# Fitting a beta sheet to a guanylate cyclase domain-containing protein

How does a binder grip a surface that is partly greasy and partly charged? This site, on a guanylate cyclase domain-containing protein from Mycolicibacterium, mixes alanine, valine, leucine and tyrosine with acidic side chains on its helices, while nearby loops add prolines and arginine. A binder has to cover the nonpolar atoms while leaving the charged ones access to water or to a partner.

The target sequence is: MSEAAPADATFAFVDLSGFTALTEMCGDEEAAHLAGRLVDLTRDSLTPHVSLVKSMGDAVMLHAPNPAQMMATIVALADYAAAEDAFLVLRVGIHHGSAVERHNDFFGHAVNTAARVTALAGAGQAIVTAPILPACEGLGLAIHPLGATSLRNIASPMAVYRVLLPPPRHPLDPVCGIRIDPRTSSYHLRVDGQDVWFCSSRCAERYSANNEGS

The starting design, a 91-residue minibinder, is: MKIDLDKVKNLKIRKSKSGELISYMVKFVVDGDTFVLLARKNGDEWIARLIRDDGEAVVQTFPAEEVEEEAGDNDVLVFEFFVERLSDKLN

This is the structural model for those sequences.
Amino acid sequence: MSEAAPADATFAFVDLSGFTALTEMCGDEEAAHLAGRLVDLTRDSLTPHVSLVKSMGDAVMLHAPNPAQMMATIVALADYAAAEDAFLVLRVGIHHGSAVERHNDFFGHAVNTAARVTALAGAGQAIVTAPILPACEGLGLAIHPLGATSLRNIASPMAVYRVLLPPPRHPLDPVCGIRIDPRTSSYHLRVDGQDVWFCSSRCAERYSANNEGS
Amino acid sequence: MKIDLDKVKNLKIRKSKSGELISYMVKFVVDGDTFVLLARKNGDEWIARLIRDDGEAVVQTFPAEEVEEEAGDNDVLVFEFFVERLSDKLN
């Protein structure tokens, strides 16, 4: 059996911000449906040379030979997710470095680093390491240095950067965290002269109960 | 570089629309090179990105009025609008 030699590659982890809260509010069936939608959107957003390695609950792992190829897919995926009704916002972590392919999966320092940097991402953000920066600049993405950061189980602090992904434009359901197209939803309340939109009457009722007495 | 639109092969246009948000992902081949065009309209402007499979990329914004005037809502004309204007800047 021949063994694969280490080679440099780009790895990304993409997950859904607020998935645990949505599961608690909307139940396991809706959460599983959203996780499946993430996988489907990812497949539909793949650009040349980028592969979906695996899915893990509310997350997917991607592989590309280089950062520019990966970033094309990440931007496409973020654009498609931003257009989705009743969907969560993405969090992304990206790193480029050495890994070994075995049994249709990847192992190594770059994979571990990519996973660890994903934990730093807020909603609508990618956290990337320095090798990713030229690709982000070439695509015109906003970059904010975060400085040297300690990562769990990584020996030395590492310079990381926040990259802003294309944001959704639909209003937020403040109860479950999904973004709602107001042209297709009939669930809203008028609060202090502003509309608040909801995915369901359940979320609207929960919101009203939490805000009684004001 | 110059992309000859008459040589475009394997054109695949994917459009997504949700309210005023319009996005395109267009894959195509010219002279053996594979390209992706990513374009997103948000409000009164478009951001368009043209990416070759070696990773070279360009990005430019365009007023929505200019895109509407030149291409209207015809998907092929929108594709041609962006490629013609972006390819000049691609190395």

Every structure and outcome here is computed, with effects judged by comparing predicted interfaces rather than by measurement. Each design is made from the best one so far, the incumbent, and ranked against it.

The binder presents five strands to the site. At the start, strands 1 and 2 meet target residues including Asp44, Tyr80 and Ala83. Strand 3 runs from the target's Pro48, across Ala72, Val75 and Ala76, to Asp79 and the loop bearing Arg169. Strands 4 and 5 lie against target Leu139.

## The edges by target Ala83 and Pro48

Given Ser18Ile, the design is expected to fall short of the incumbent in binding. On strand 1, the binder's serine hydrogen bonds to target His170 and to the backbone of target Ala83. Isoleucine rests against both residues but has no hydroxyl to make those bonds. Binder Leu21 also loses contact with target Ala82 and Ala83, and binder Arg14 stops packing against target Asp44. The added nonpolar surface apparently does not repay these losses, and serine stays.

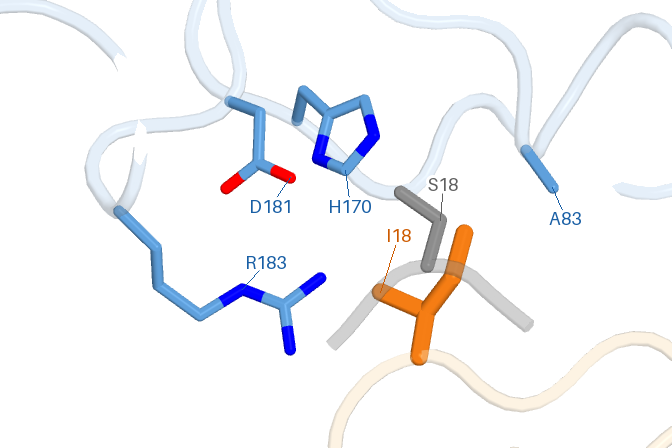
Ser18Ile, with the old side chain in gray, the new one in orange, and target Ala83, His170, Asp181 and Arg183 in blue. Each close-up shows one of several predicted models, with close polar atoms joined by dashes; the text counts only contacts that most of the models share.

The Asp53Glu design is predicted to bind the target better. This binder loop residue hydrogen bonds through its backbone to target Gln69, both before and after the mutation. Glutamate keeps the negative charge and adds one methylene group, and it now reaches target Pro48. That extra packing is the likely gain, and Glu53 is carried forward.

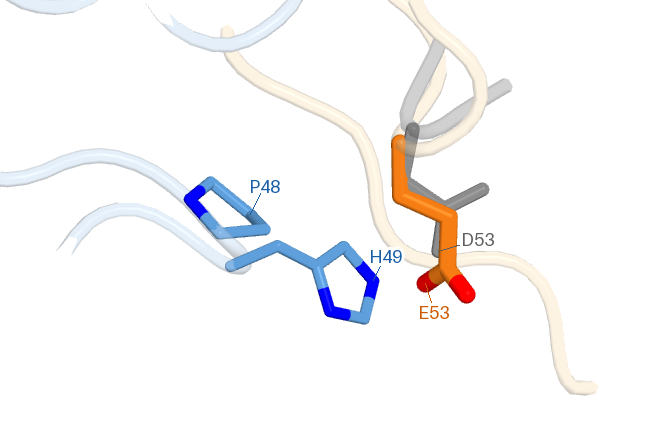
Asp53Glu beside target Pro48 and His49.

Glu53Tyr shows sharply reduced binding in the prediction. Where glutamate has its contacts with target Pro48 and Gln69, the tyrosine design yields no reliable bound arrangement, so its contacts cannot be read. Both acidic residues are accommodated in this loop, which suggests that the bulky ring, the lost charge or both are at fault. Glu53 remains.

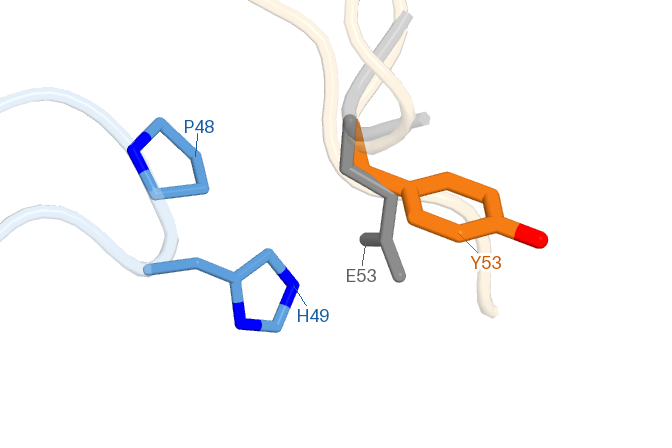
Glu53Tyr with target Pro48 and His49.

## The sheet over the target's helices

With Leu38Tyr, the modelled interface is far worse than the incumbent's. Binder Leu38 sits in the middle of strand 3, against target Val75 and Ala76. With tyrosine there, the binder cannot be placed with confidence. A helix face has little give, so the longer, rigid side chain may hold the two surfaces apart. Leucine is kept.

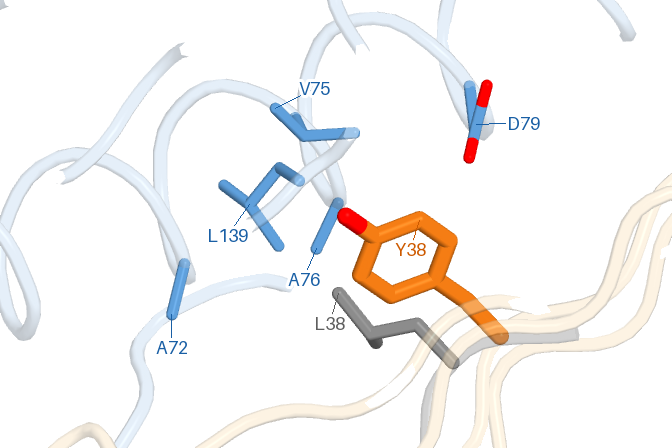
Leu38Tyr among target Ala72, Val75, Ala76, Asp79 and Leu139.

Gly55Arg pushes predicted binding steeply downward. The binder's glycine, on strand 5, only grazes target Ala68 and Gln69, and the arginine design has no dependable docking to inspect. There may be no room for a long side chain, or the binder may need a backbone shape that glycine adopts easily. The mutation is dropped.

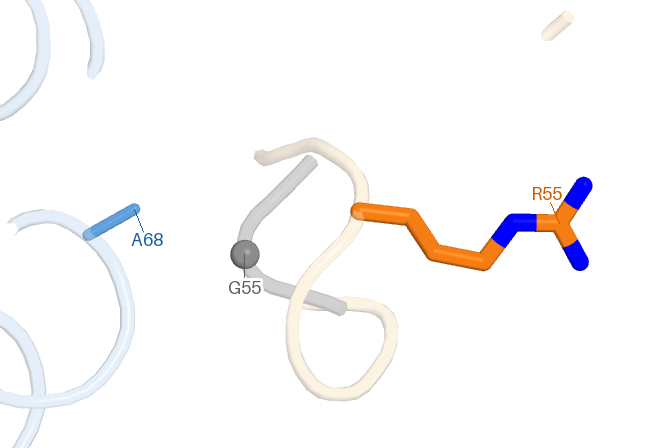
Gly55Arg laid onto the earlier design's pose, near target Ala68.

Given Met25Val, binding is expected to be weaker than the incumbent's. From strand 2, methionine lies against target Ser45 and Tyr80. The shorter, branched valine keeps Tyr80 but trades Ser45 for Ala76. Binder Lys27 gains a hydrogen bond to the backbone of target Asp44, yet binder Arg14 loses its backbone bond to Tyr80, and packing is lost at target Pro48 and Val75. Methionine's flexible reach may seat the whole sheet better, and it stays.

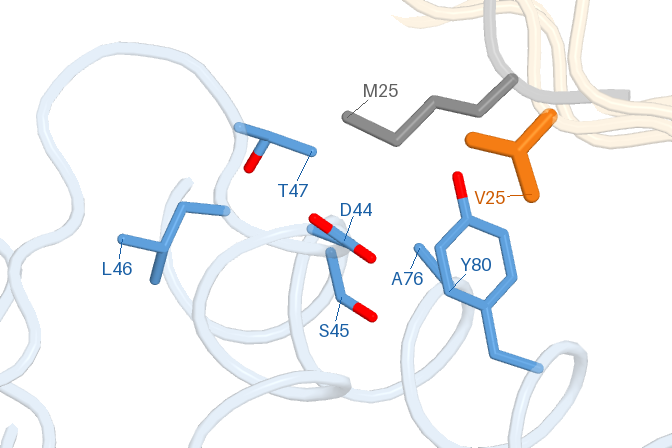
Met25Val with target Asp44, Ser45, Leu46, Thr47, Ala76 and Tyr80.

## The rim by the target's arginines

The Asn42Asp design binds better, according to the prediction. Binder Asn42, on strand 3, hydrogen bonds to target Arg169 in the starting design but has no persistent contact in the incumbent. Aspartate is almost the same size and carries a negative charge, and it both packs against Arg169 and forms a salt bridge with it. Engaging that arginine plausibly explains the gain, and this design becomes the incumbent.

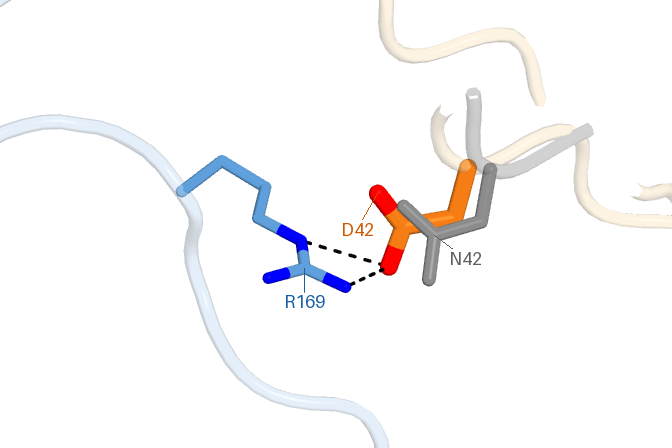
Asn42Asp next to target Arg169.

Glu20Asp shows essentially unchanged binding in the model. Neither acid makes a lasting contact with the target from this binder loop, so shortening the side chain while preserving its charge seems to matter little. The incumbent keeps Glu20.

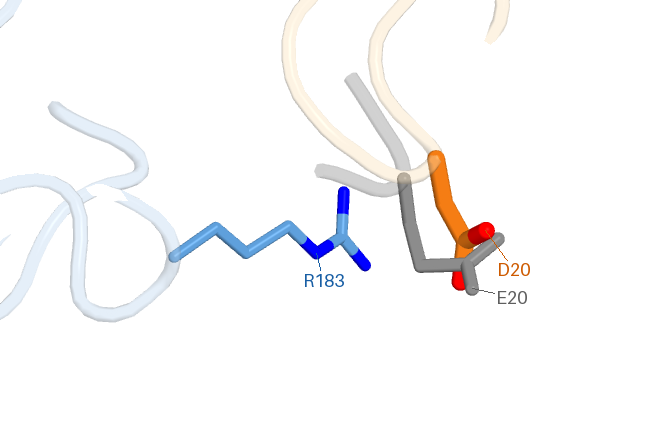
Glu20Asp with target Arg183.

With Asp42Trp, the computed interface is about as good as the incumbent's. Tryptophan gives up the salt bridge but still lies against target Arg169. Elsewhere, binder Ser18 gains a hydrogen bond to target Asp85, and binder Arg40 no longer sits near the like charge of Arg169. Aromatic rings can pair well with arginine, so contact with this residue may matter more than the type of bond. A tie leaves Asp42 in place.

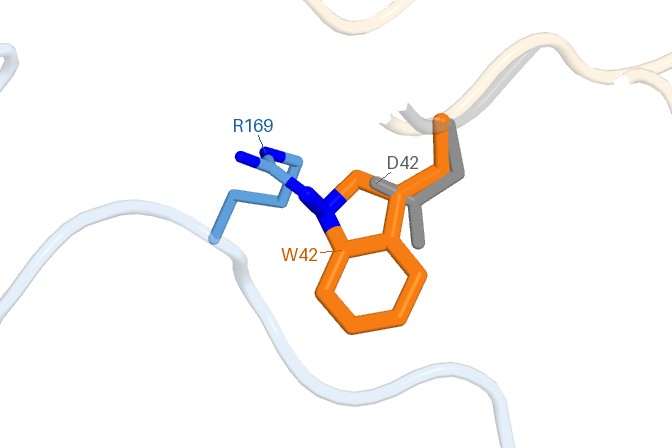
Asp42Trp next to target Arg169.

## The nonpolar stretch from target Leu139 to Pro48

Ile51Tyr sends predicted binding a long way down. On strand 4, the binder's isoleucine nestles against target Ala72 and Leu139, a match of aliphatic surfaces. No trustworthy complex emerges with tyrosine. Its ring is probably too large for the space, and its hydroxyl would be costly to bury without a partner. Ile51 is retained.

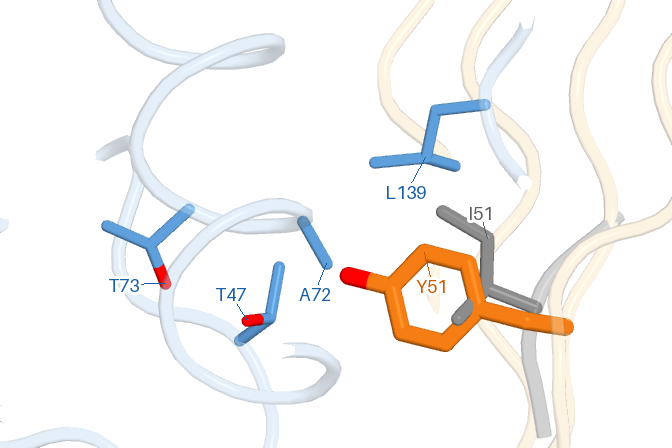
Ile51Tyr laid onto the earlier design's pose, with target Thr47, Ala72, Thr73 and Leu139.

Given Leu38Phe, the design is expected to bind far less well than the incumbent. Leucine's fit against target Val75 and Ala76 gives way to an uncertain placement of the binder. Phenylalanine is tyrosine without the hydroxyl, and both fare badly here, which points to the size and shape of the ring as the problem. Leu38 stays.

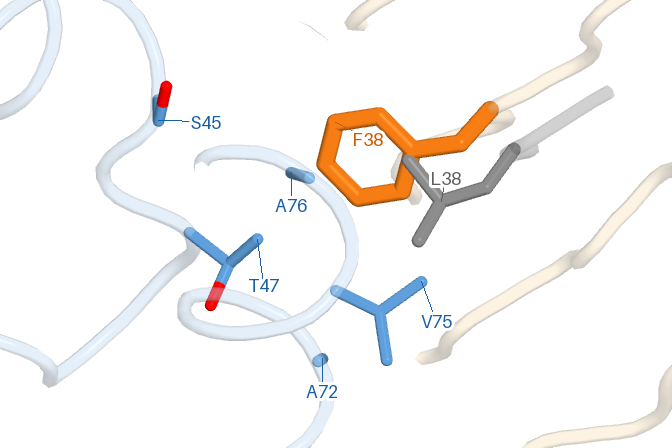
Leu38Phe among target Ser45, Thr47, Ala72, Val75 and Ala76.

The Ile51Pro design is predicted to bind much worse. The model cannot settle on how it docks, leaving nothing to compare with isoleucine's contacts at target Ala72 and Leu139. Proline lacks a backbone amide hydrogen and tends to distort strands, so it may damage the sheet as well as the packing. Isoleucine, which is kept, appears to suit both the strand and the space.

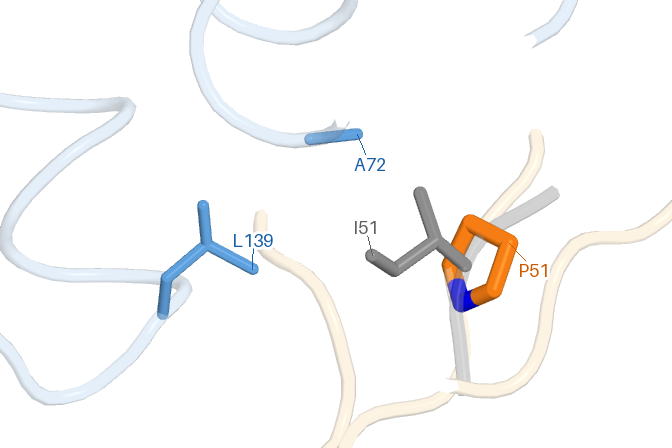
Ile51Pro laid onto the earlier design's pose, with target Ala72 and Leu139.

Ala57Tyr shows a large drop in computed binding. The binder's alanine, on strand 5, just brushes target Gly138 and Leu139, and the tyrosine design gives no convincing bound structure. A light contact need not mean spare room: a gap that accepts a methyl group may exclude an aromatic ring. Alanine remains.

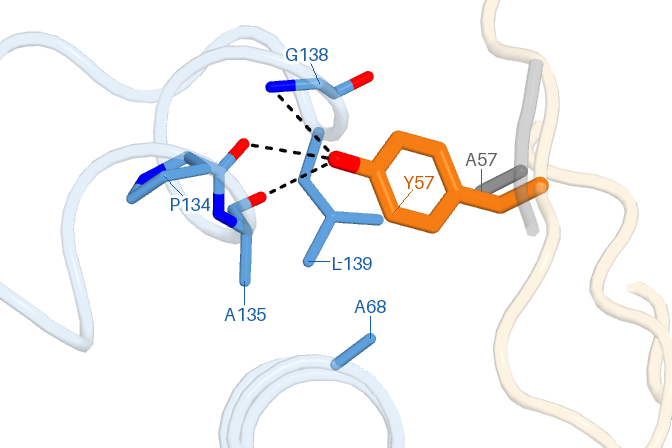
Ala57Tyr near target Ala68, Pro134, Ala135, Gly138 and Leu139.

With Thr34Phe, the predicted interface is worse than the incumbent's. Threonine on binder strand 3 sits against target Pro48, whereas phenylalanine, despite its size, hardly meets it. Binder Ser16 also loses contact with target Tyr80. Binder Arg40 is no longer close to target Arg169, but any relief from repulsion seems too small to offset the poorer packing. Thr34 is kept.

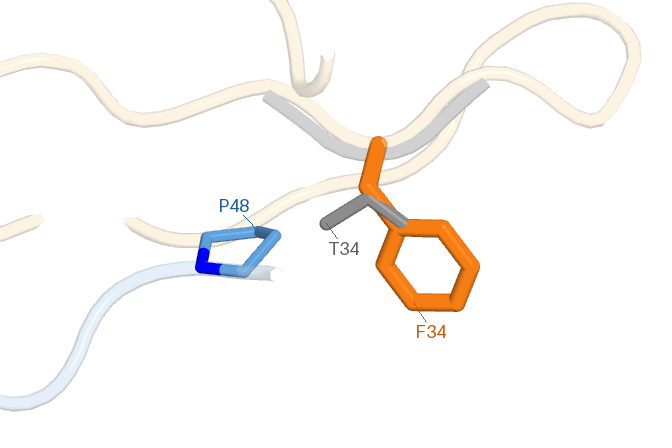
Thr34Phe beside target Pro48.

## Strands 1 and 2, around target Tyr80

Basically, Leu21Ser moves predicted binding nowhere. In the incumbent, this strand 2 leucine touches target Ala83, while serine touches target Arg169 instead. One peripheral contact may simply replace the other, so a hydrophobic side chain does not look essential here. The mutation is not carried forward.

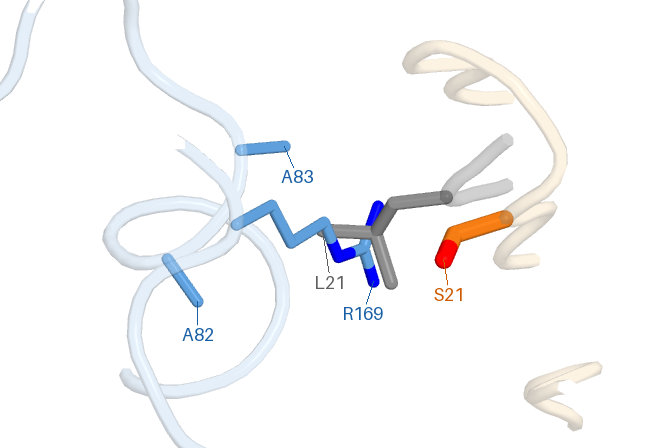
Leu21Ser with target Ala82, Ala83 and Arg169.

Given Ser23Val, the design is expected to surpass the incumbent in binding by a wide margin. Serine on binder strand 2 scarcely reaches target Asp79, but valine presses against both Asp79 and Tyr80. Binder Arg40 gains packing with target Pro167 and is no longer near Arg169, while binder Arg14 exchanges its salt bridge to target Asp44 for a hydrogen bond to Ser45. Valine favors strands, and its two methyl groups probably fill an underpacked spot beside the tyrosine ring. Val23 joins the incumbent.

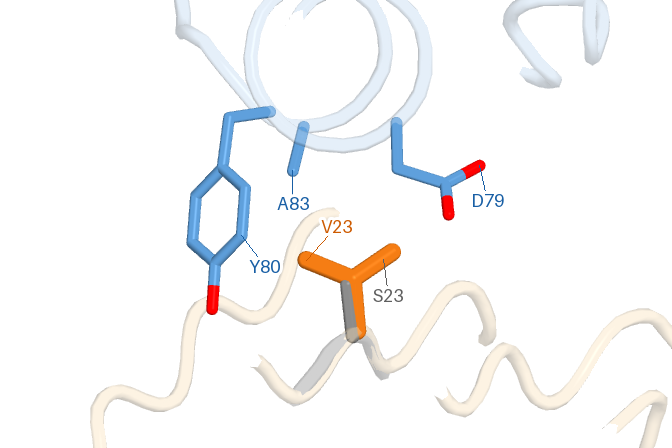
Ser23Val with target Asp79, Tyr80 and Ala83.

Ile13Phe shows about the same modelled binding. Although it lies on strand 1, next to the binder's interface residue Arg14, neither side chain holds a contact with the target. Neighbors along a strand point in opposite directions, which may explain why a ring is tolerated here. Ile13 stays.

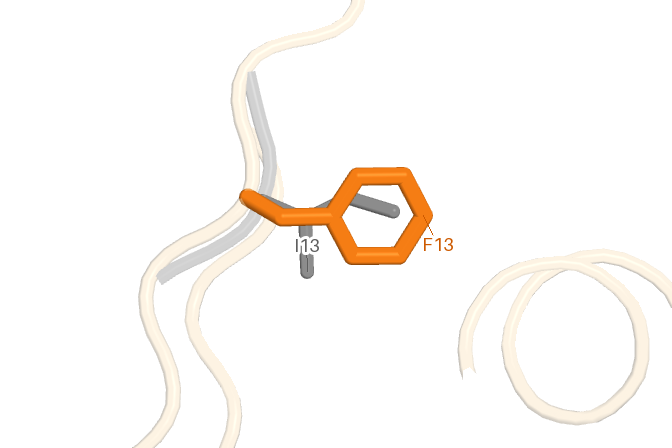
Ile13Phe, with no target residue close enough to be drawn.

With Val23Ala, the computed interface is worse than the incumbent's. Alanine still meets target Asp79 and Tyr80, but with two fewer carbons. Binder Arg40 loses its packing against target Pro167, and binder Arg14 returns from target Ser45 to its salt bridge with Asp44. Since valine outranks both serine and alanine, its branched bulk seems to count, beyond the mere absence of a hydroxyl. Val23 is retained.

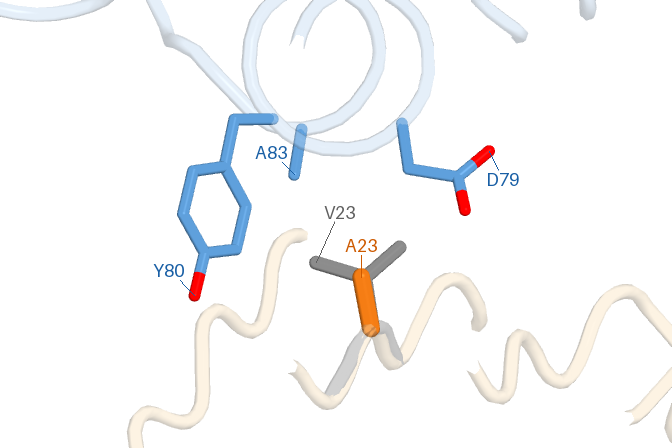
Val23Ala with target Asp79, Tyr80 and Ala83.

## The interface as a whole

The best design of the series carries Ser23Val+Asn42Asp+Asp53Glu. It is predicted to bind far better than the start, and its interface is modelled with confidence.

Its sequence is: MKIDLDKVKNLKIRKSKSGELIVYMVKFVVDGDTFVLLARKDGDEWIARLIREDGEAVVQTFPAEEVEEEAGDNDVLVFEFFVERLSDKLN

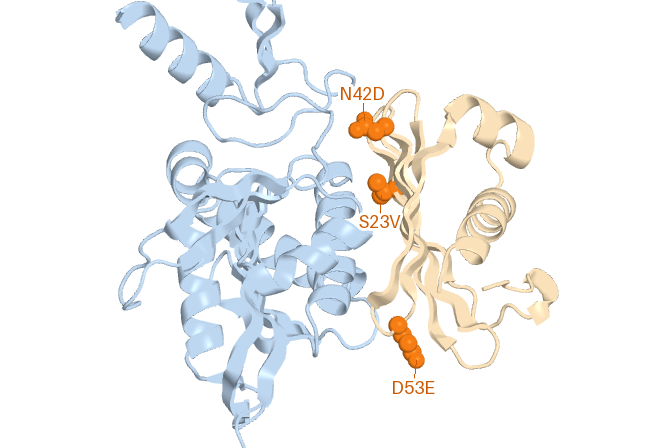
The whole final complex, with the target in pale blue, the binder in pale orange, and the side chains from Ser23Val+Asn42Asp+Asp53Glu as orange spheres.

The predictions favor a sheet that meets this target's helices with medium-sized nonpolar side chains. Binder Leu38 covers target Val75 and Ala76, binder Ile51 covers target Ala72 and Leu139, and binder Val23 and Met25 share target Tyr80. Binder Arg40 adds a salt bridge to target Asp79, and binder Arg14 and Arg49 hydrogen bond to the target's backbone, although no mutation tests these arginines.

Around that center, the favored binder has a small hydrogen-bonding residue at 18 for target His170, a glutamate at 53 to reach target Pro48, and a side chain at 42 that engages target Arg169, whether aspartate or tryptophan. Binder positions 13, 20 and 21 tolerate the mutations tried.

The predictions argue most strongly against aromatic rings at binder positions 38, 51, 53 and 57, proline at 51 and arginine at 55. They also disfavor larger hydrophobic residues at 18 and 34, and shorter side chains at 23 and 25. Across the helices, they reward side chains that are just large enough to fill the space.